Mutations in an antibody Fv directed at an Nlp family transcriptional regulator

The target, from Rhodospirillales, possibly one domain of the protein: MALANQHPEDVKAAVRKTGITLTALGIRAGIPGATVRKCLYTPCPKGNRVVADYLGLDLFALWPEWYDRDGNRLSSRSRKTSAARSAGHRQKAAAA

The starting Fv: VH: EVQLQQSGPELVKPGASVKVSCKASGYTFTNRPLYWVKQNHGESLEWIAYIDTFNGDTFYNQKFQGKATVTLDKSSSTAFMHLNSLTSEDSAVYYCARIHGALDFWGQGTLVTVSA VL: QAVVTQESALTTSPGETVTLTCRSSTGAALDSYGVNWVQEKPDHLFSGLIGVLNFRAPGVPARFSGSLTGDKAVLTITGAQTEDEAIYFCALEYERHLVFGGGTKLTVL

Computed backbone of the complex, before any changes:
Amino acid sequence: MALANQHPEDVKAAVRKTGITLTALGIRAGIPGATVRKCLYTPCPKGNRVVADYLGLDLFALWPEWYDRDGNRLSSRSRKTSAARSAGHRQKAAAA
Amino acid sequence: EVQLQQSGPELVKPGASVKVSCKASGYTFTNRPLYWVKQNHGESLEWIAYIDTFNGDTFYNQKFQGKATVTLDKSSSTAFMHLNSLTSEDSAVYYCARIHGALDFWGQGTLVTVSA
Amino acid sequence: QAVVTQESALTTSPGETVTLTCRSSTGAALDSYGVNWVQEKPDHLFSGLIGVLNFRAPGVPARFSGSLTGDKAVLTITGAQTEDEAIYFCALEYERHLVFGGGTKLTVL
């Protein structure tokens, strides 16, 4: 059971398949396109929330190495511990 | 609580036009695009059009170019699809559907019947 | 523009695992598309099941899962229930275009 982040290129492709670029997504959200691109590789809560909201996924679904199930950012040690604990949980999907 | 409420069924004669509405509630209308979809005789589905509710950009399936026109009223959180010059081939159920990672919420459908 | 095919009908029983297939008719890989799965229940009650990156839409039971290998997308229902009797469509999304499969009628007896 793997609790790995989605690959940055897979996330980028998912956005592009909808017909917009990461830069366009940034413009729509009022943040720099560089921030949107950077957030695929390193934790950046503002950029991460923009991408996740656009794709209709929670932060944990995209980046379980960086966030817990409630969307709170993890520390390095906590990130490892949370990933191990999350192996026993189902992704919770809430009615929108 | 997300809902897409469509206008009621239409019974019309060949050559007429109809305007189907799709009113969104339970979310910010301008944050999520909509698709319009045709269901023929309760069977196959065909994409008609896409509209970006943020900026009004539209894309049409080439098959429906000239047949369908999609518009918005942001103030009422409502999208519209106008179908012109109706023939019996246009008799179908028409849906609006939201795209947000998935085609997660659909309207209840609007039956359009074109009878001679 | 890809054309996809689906099984026209499948029958299963409660508790069984069933797989529904959406295959490119051209043999082209489907990984360049956003593959979606949609459920139609009587009477024209549509809802989304699977979407981007094969994640379940919010509120969809965990028994539904999606996968994609080459020219084939698969919807798996692990432990089918009687309420899963429905018609299932795959839809390919690319740059605001959609291409639907023909739909699979799943009967749960």

The site centres on two stretches of the target, Asp10 to Gly19 and Asp53 to Leu62, each part helix and part loop, along with Gln6 and Arg28. Initially, heavy Arg32 and heavy Asp52 form salt bridges with target Asp53 and Arg28, while the light chain's CDR-L1 and CDR-L3 hydrogen bond to target Lys17. Binder residues are labelled heavy or light and numbered sequentially along each chain, not by an antibody scheme. Every structure and binding effect described here is a computed prediction, not a measurement. Each candidate is built from, and compared with, the best design so far, the incumbent.

The first candidate has threonine in place of heavy Phe54, aspartate in place of light Tyr33 and isoleucine in place of light Leu53. The phenylalanine lies against target Arg28, the tyrosine's backbone bonds to target Lys17, and the leucine contacts target Gln6, Asp10 and Ala14. It ranks far worse, and its position on the target is uncertain. Losing two aromatic rings may matter, but the three effects cannot be separated.

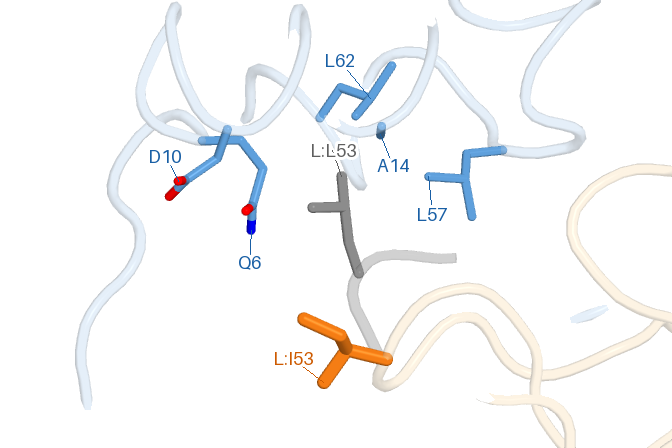
Isoleucine (orange) in place of light Leu53 (gray), laid onto the earlier pose, with target Gln6, Asp10 and Ala14 (blue). In every panel, a dashed line is a polar contact in that particular model; some don't hold up in repeat predictions, and the text doesn't count them.

Next comes lysine in place of light Glu95, which shares a backbone-to-backbone hydrogen bond with target Lys17. This ranks better and becomes the incumbent. Lysine keeps the bond and also touches target Gly19. The contacts say little about why it helps, since a backbone bond needs no particular side chain.

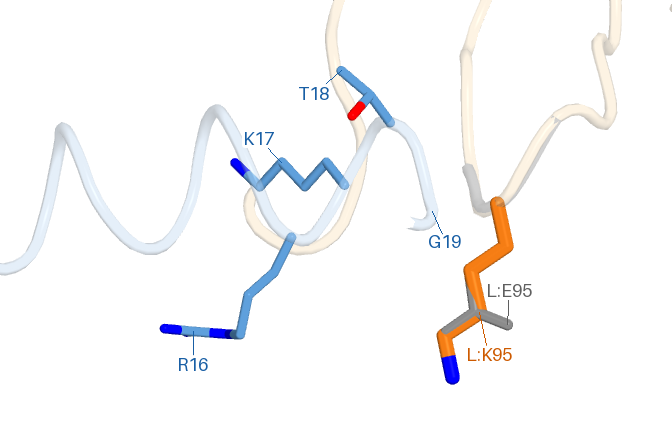
Lysine in place of light Glu95, with target Lys17 and Gly19.

Tyrosine in place of heavy Arg32 changes the residue paired with target Asp53. The candidate ranks worse. Tyrosine bonds to the backbone of Asp53 and rests against target Tyr54, while light Lys95 loses target Gly19. A neutral ring probably cannot substitute for a positive charge beside this aspartate.

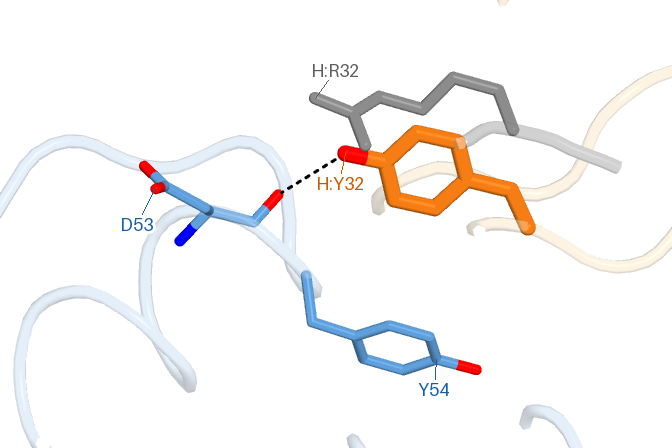
Tyrosine in place of heavy Arg32, with target Asp53 and Tyr54.

Methionine in place of light Tyr33, whose backbone bonds to target Lys17, ranks worse. That bond survives, though light Lys95 again loses target Gly19. Nothing at the mutated position clearly explains the decline.

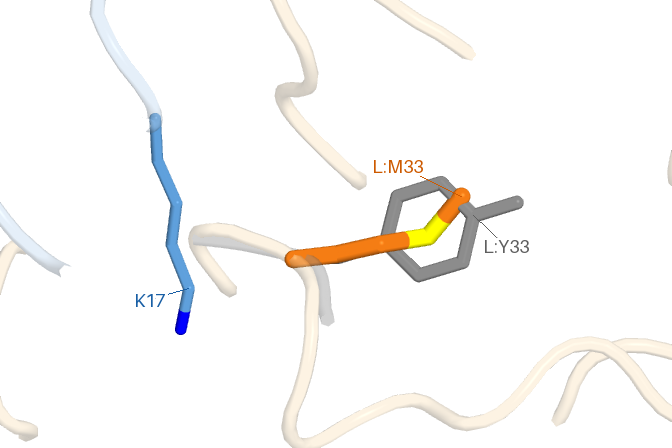
Methionine in place of light Tyr33 near target Lys17, with the old binder laid onto the new pose.

Another candidate combines tyrosine in place of heavy Arg32, glutamine in place of light Tyr33 and methionine in place of light Val52. The first two old residues engage target Asp53 and Lys17, and the valine contacts target Ala14, Leu55 and Leu57. The set ranks far worse, with no reliable placement on the target. Heavy Tyr32 is unfavorable alone, and the longer methionine may add crowding.

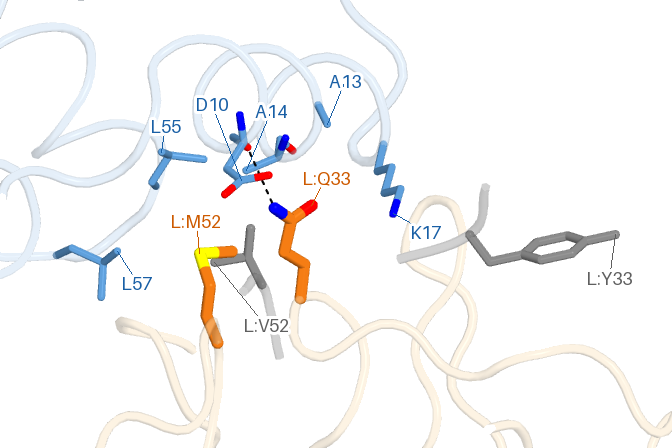
Methionine in place of light Val52 and glutamine in place of light Tyr33, with target Ala14, Lys17, Leu55 and Leu57.

Light Glu93 only grazes target Lys17 and Thr18. With tryptophan in its place, the design ranks far worse. The ring reaches Lys17, but the pose shifts, parting light Val52 from target Leu57 and light Arg96 from target Gly19. Tryptophan seems too bulky for this space.

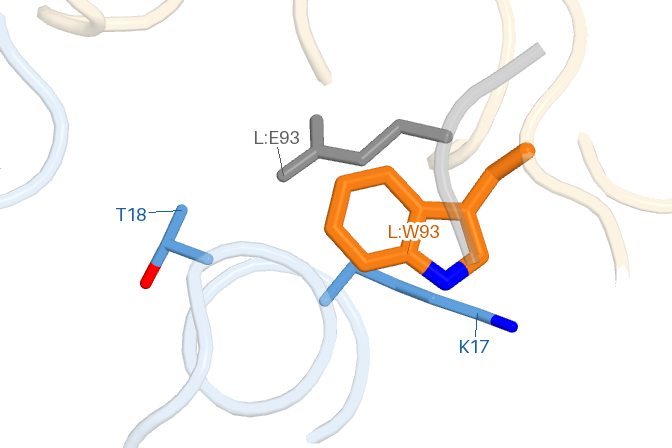
Tryptophan in place of light Glu93 near target Lys17 and Thr18, with the old binder laid onto the new pose.

Phenylalanine in place of heavy Gly101 adds a side chain where CDR-H3 skims target Tyr54 and Leu55. It ranks far worse. The ring meets target Leu57, but the binder moves, light Val52 loses both target leucines, and heavy His100 loses its bond to the backbone of target Asp53. The loop probably needs glycine's small size or flexibility.

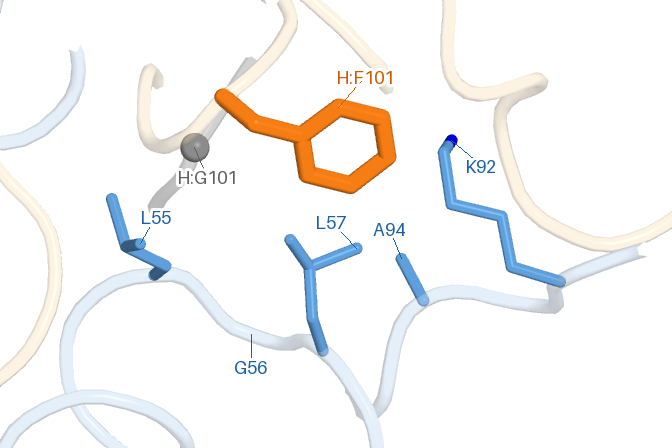
Phenylalanine in place of heavy Gly101, with target Leu55, Gly56 and Leu57.

The next candidate has asparagine in place of heavy Leu103, phenylalanine in place of light Leu53 and tyrosine in place of light Phe55. Heavy Leu103 has no consistent target contact, light Leu53 touches target Gln6, Asp10 and Ala14, and light Phe55 touches target Gln6, Leu57 and Ala61. The trio ranks better and is carried forward.

Heavy Asn103 now meets target Gly56. Light Phe53 keeps the leucine's partners and adds target Leu57 and Leu62, while light Tyr55 lies along target Leu57, Asp58 and Ala61 and hydrogen bonds to Asp58. Heavy Arg32 now bonds to the backbone of target Tyr54, and light Asp31 loses its bond to target Lys17. Wider coverage of the leucines and a hydroxyl beside the aspartate are plausible benefits, but no mutation can be credited individually.

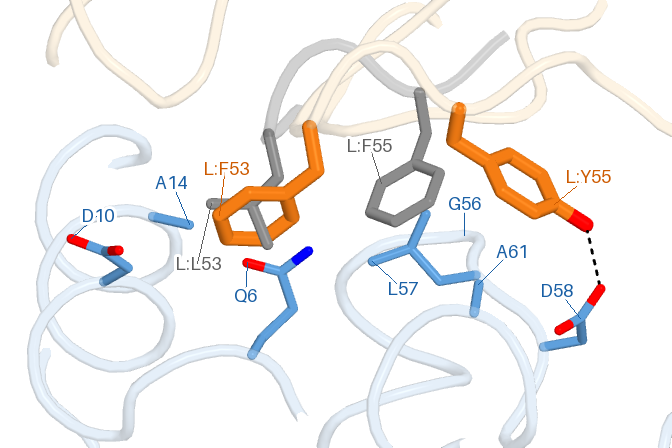
Phenylalanine in place of light Leu53 and tyrosine in place of light Phe55, with target Ala14, Leu57, Asp58 and Ala61.

Methionine in place of heavy Arg32 alters a residue that both touches target Tyr54 and bonds to its backbone. The result ranks far worse. Methionine keeps the contact without the bond, and hydrogen bonds from heavy His100 to target Tyr54 and from light Tyr55 to target Asp58 also go. Although other contacts appear, this position seems to want arginine's charge and hydrogen bond donors.

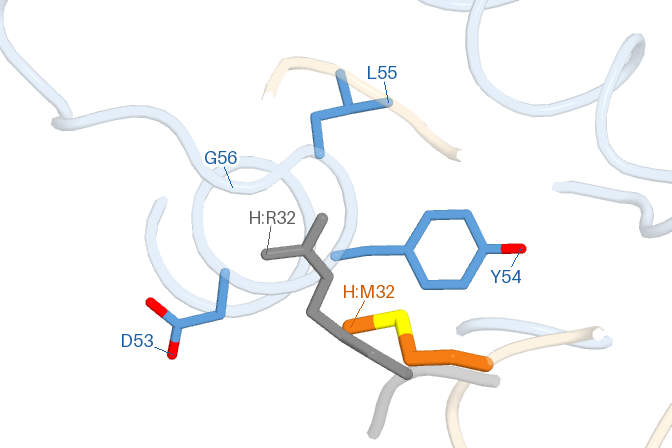
Methionine in place of heavy Arg32, with target Asp53 and Tyr54.

Leucine in place of light Glu93, at the fringe of target Lys17 and Thr18, leaves the ranking about level, and the incumbent stays. Leucine touches Thr18, and light Asp31 takes over from light Gly34 in bonding to Lys17. The position apparently accepts a medium side chain without needing a charge.

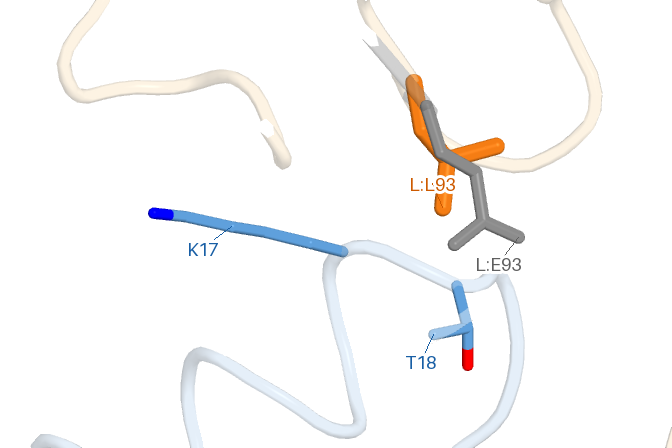
Leucine in place of light Glu93, with target Lys17 and Thr18.

Glutamate in place of light Lys95 restores the original residue at the backbone bond with target Lys17. It ranks about the same and is not adopted. The bond persists, and glutamate touches target Gly19. Lysine's earlier advantage therefore seems to depend on the surrounding design.

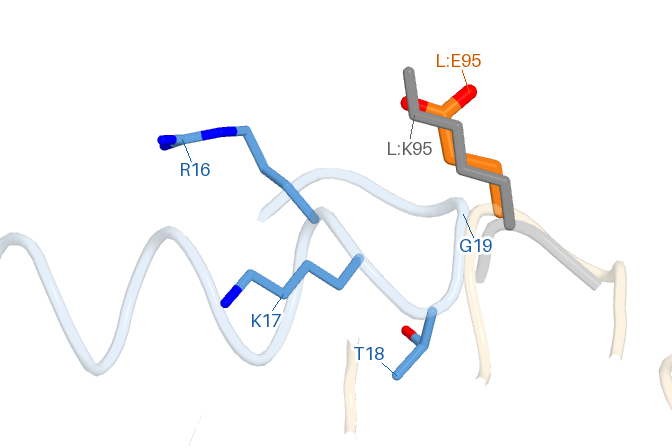
Glutamate in place of light Lys95, with target Lys17 and Gly19.

Heavy His100 contacts target Thr18 and Tyr54, hydrogen bonding to the latter's side chain and backbone. Glutamine in its place ranks better, giving a new incumbent. It retains all these interactions, while light Gly34 loses a bond to target Lys17. A flexible amide may make the same bonds with better geometry, though the contacts do not establish this.

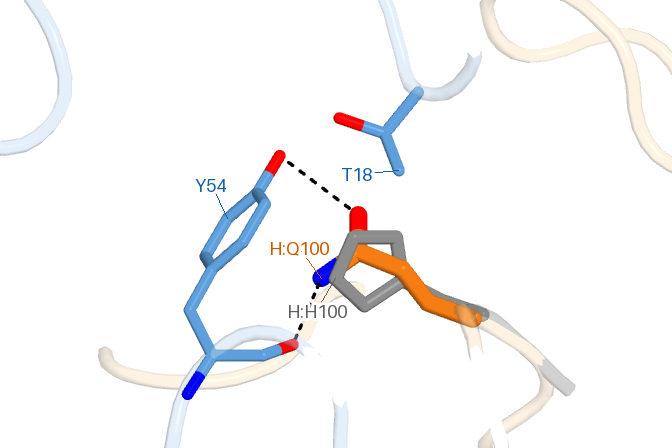
Glutamine in place of heavy His100, with target Thr18 and Tyr54.

Methionine in place of light Tyr33 returns, with the tyrosine now only brushing target Lys17. This time the ranking hardly moves, and tyrosine stays. Methionine spreads across target Ala13, Ala14 and Lys17, so added contact need not bring a predicted gain in binding.

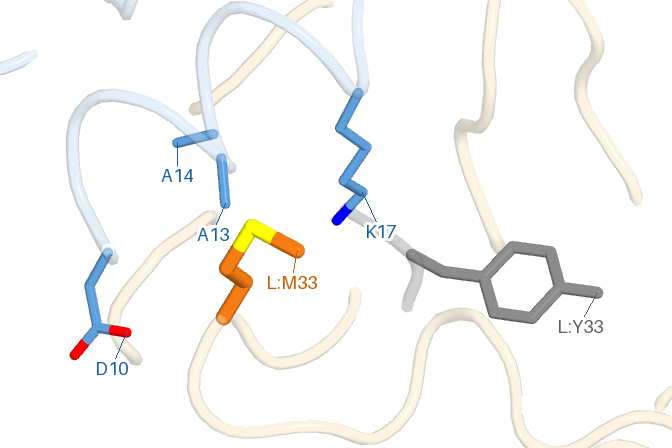
Methionine in place of light Tyr33 near target Ala13, Ala14 and Lys17, with the old binder laid onto the new pose.

Three light chain mutations follow: methionine in place of Tyr33, aspartate in place of Tyr94 and glutamate in place of Lys95. Both tyrosines graze target Lys17, and the lysine bonds to its backbone and touches target Gly19. Together they rank worse. Light Met33 gains contacts and light Asp94 remains peripheral, but light Glu95 loses Gly19. Further off, heavy Gln100 loses its bond to the backbone of target Tyr54, and light Tyr55 its bond to target Asp58. Those losses may explain the decline, but no single mutation can be blamed.

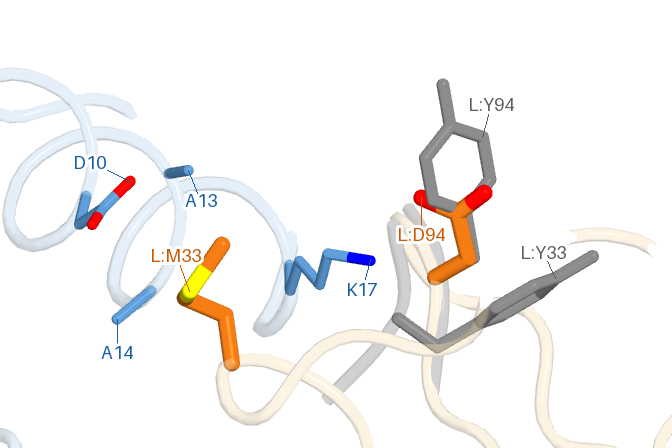
Methionine in place of light Tyr33 and aspartate in place of light Tyr94 near target Ala14 and Lys17, with the old binder laid onto the new pose.

Heavy Ala102 shares a backbone hydrogen bond with target Leu55 and touches target Leu57. Phenylalanine in its place ranks far worse. The ring contacts target Gly56 and Leu57, but the pose shifts and the backbone bond disappears, as do the bonds from heavy Arg32 to target Tyr54 and light Tyr55 to target Asp58. Bulk here probably holds the two backbones apart.

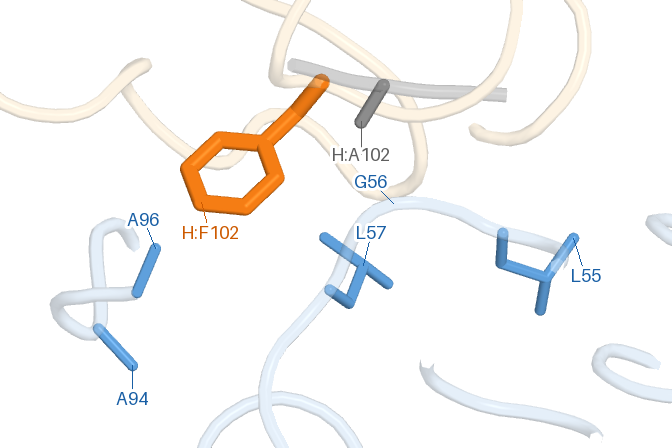
Phenylalanine in place of heavy Ala102, with target Leu55, Gly56 and Leu57.

Asparagine in place of light Ser32, which scarcely reaches target Lys17, makes no real difference to the ranking and is not kept. Asparagine is equally remote, which likely explains the indifference.

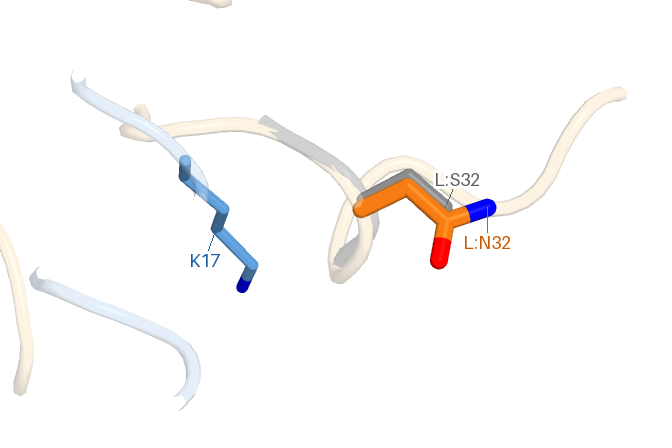
Asparagine in place of light Ser32, with target Lys17.

With lysine in place of light Tyr94, another marginal neighbor of target Lys17, the candidate ranks level with the incumbent, which stands. The new side chain also stays at the edge, suggesting that the ring contributes little.

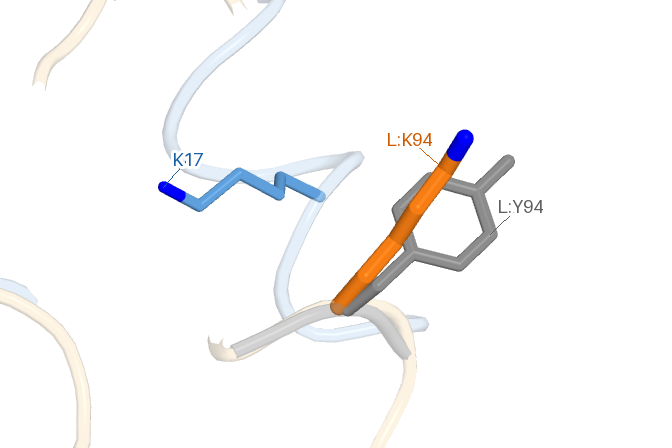
Lysine in place of light Tyr94, with target Lys17.

A further candidate has tyrosine in place of heavy Asn31, methionine in place of heavy Gln100 and glutamine in place of light Lys95. The asparagine skims target Asp53 and Tyr54, the glutamine touches target Thr18 and bonds to Tyr54, and the lysine engages target Lys17 and Gly19. It ranks far worse. In a shifted pose, heavy Tyr31 reaches target Arg28, Ala29 and Tyr54, heavy Met100 keeps only Thr18, and light Gln95 has no lasting contact. The lost hydrogen bonds are a likely cost, though the mutations are not tested separately.

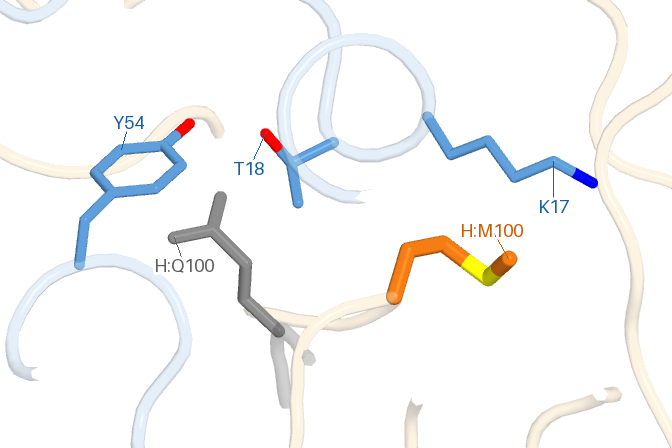
Methionine in place of heavy Gln100, with target Lys17, Thr18 and Tyr54.

The best design carries heavy Gln100 and Asn103 with light Phe53, Tyr55 and Lys95. It ranks far better than the start, and its interface is predicted with confidence.

Its sequence: VH: EVQLQQSGPELVKPGASVKVSCKASGYTFTNRPLYWVKQNHGESLEWIAYIDTFNGDTFYNQKFQGKATVTLDKSSSTAFMHLNSLTSEDSAVYYCARIQGANDFWGQGTLVTVSA VL: QAVVTQESALTTSPGETVTLTCRSSTGAALDSYGVNWVQEKPDHLFSGLIGVFNYRAPGVPARFSGSLTGDKAVLTITGAQTEDEAIYFCALEYKRHLVFGGGTKLTVL

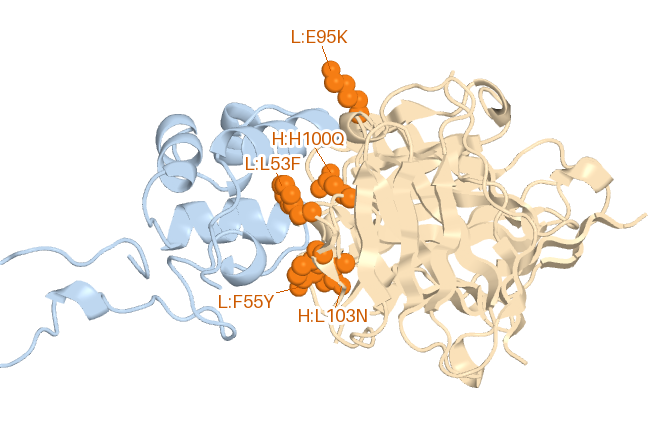
The final complex, with the target pale blue, the binder pale orange and side chains that differ from the start as orange spheres.

The predictions favor polar partners for target Tyr54, namely arginine at heavy 32 and glutamine at heavy 100. They favor glycine and alanine at heavy 101 and 102, letting CDR-H3 meet the backbone of target Leu55. They also favor, as a set, heavy Asn103 against target Gly56, light Phe53 over target Ala14, Leu57 and Leu62, and light Tyr55 bonded to target Asp58. Heavy Asp52 and Phe54 hold target Arg28, though neither is tested alone. Light 95 and 96 engage target Lys17 and Gly19 largely through the target's backbone, and either lysine or glutamate can serve at 95. Light 32 and 94 offer no gain from the single mutations tried. The changes to avoid are tyrosine or methionine at heavy 32 and large rings at heavy 101, heavy 102 or light 93, where a new local contact comes with a displaced pose.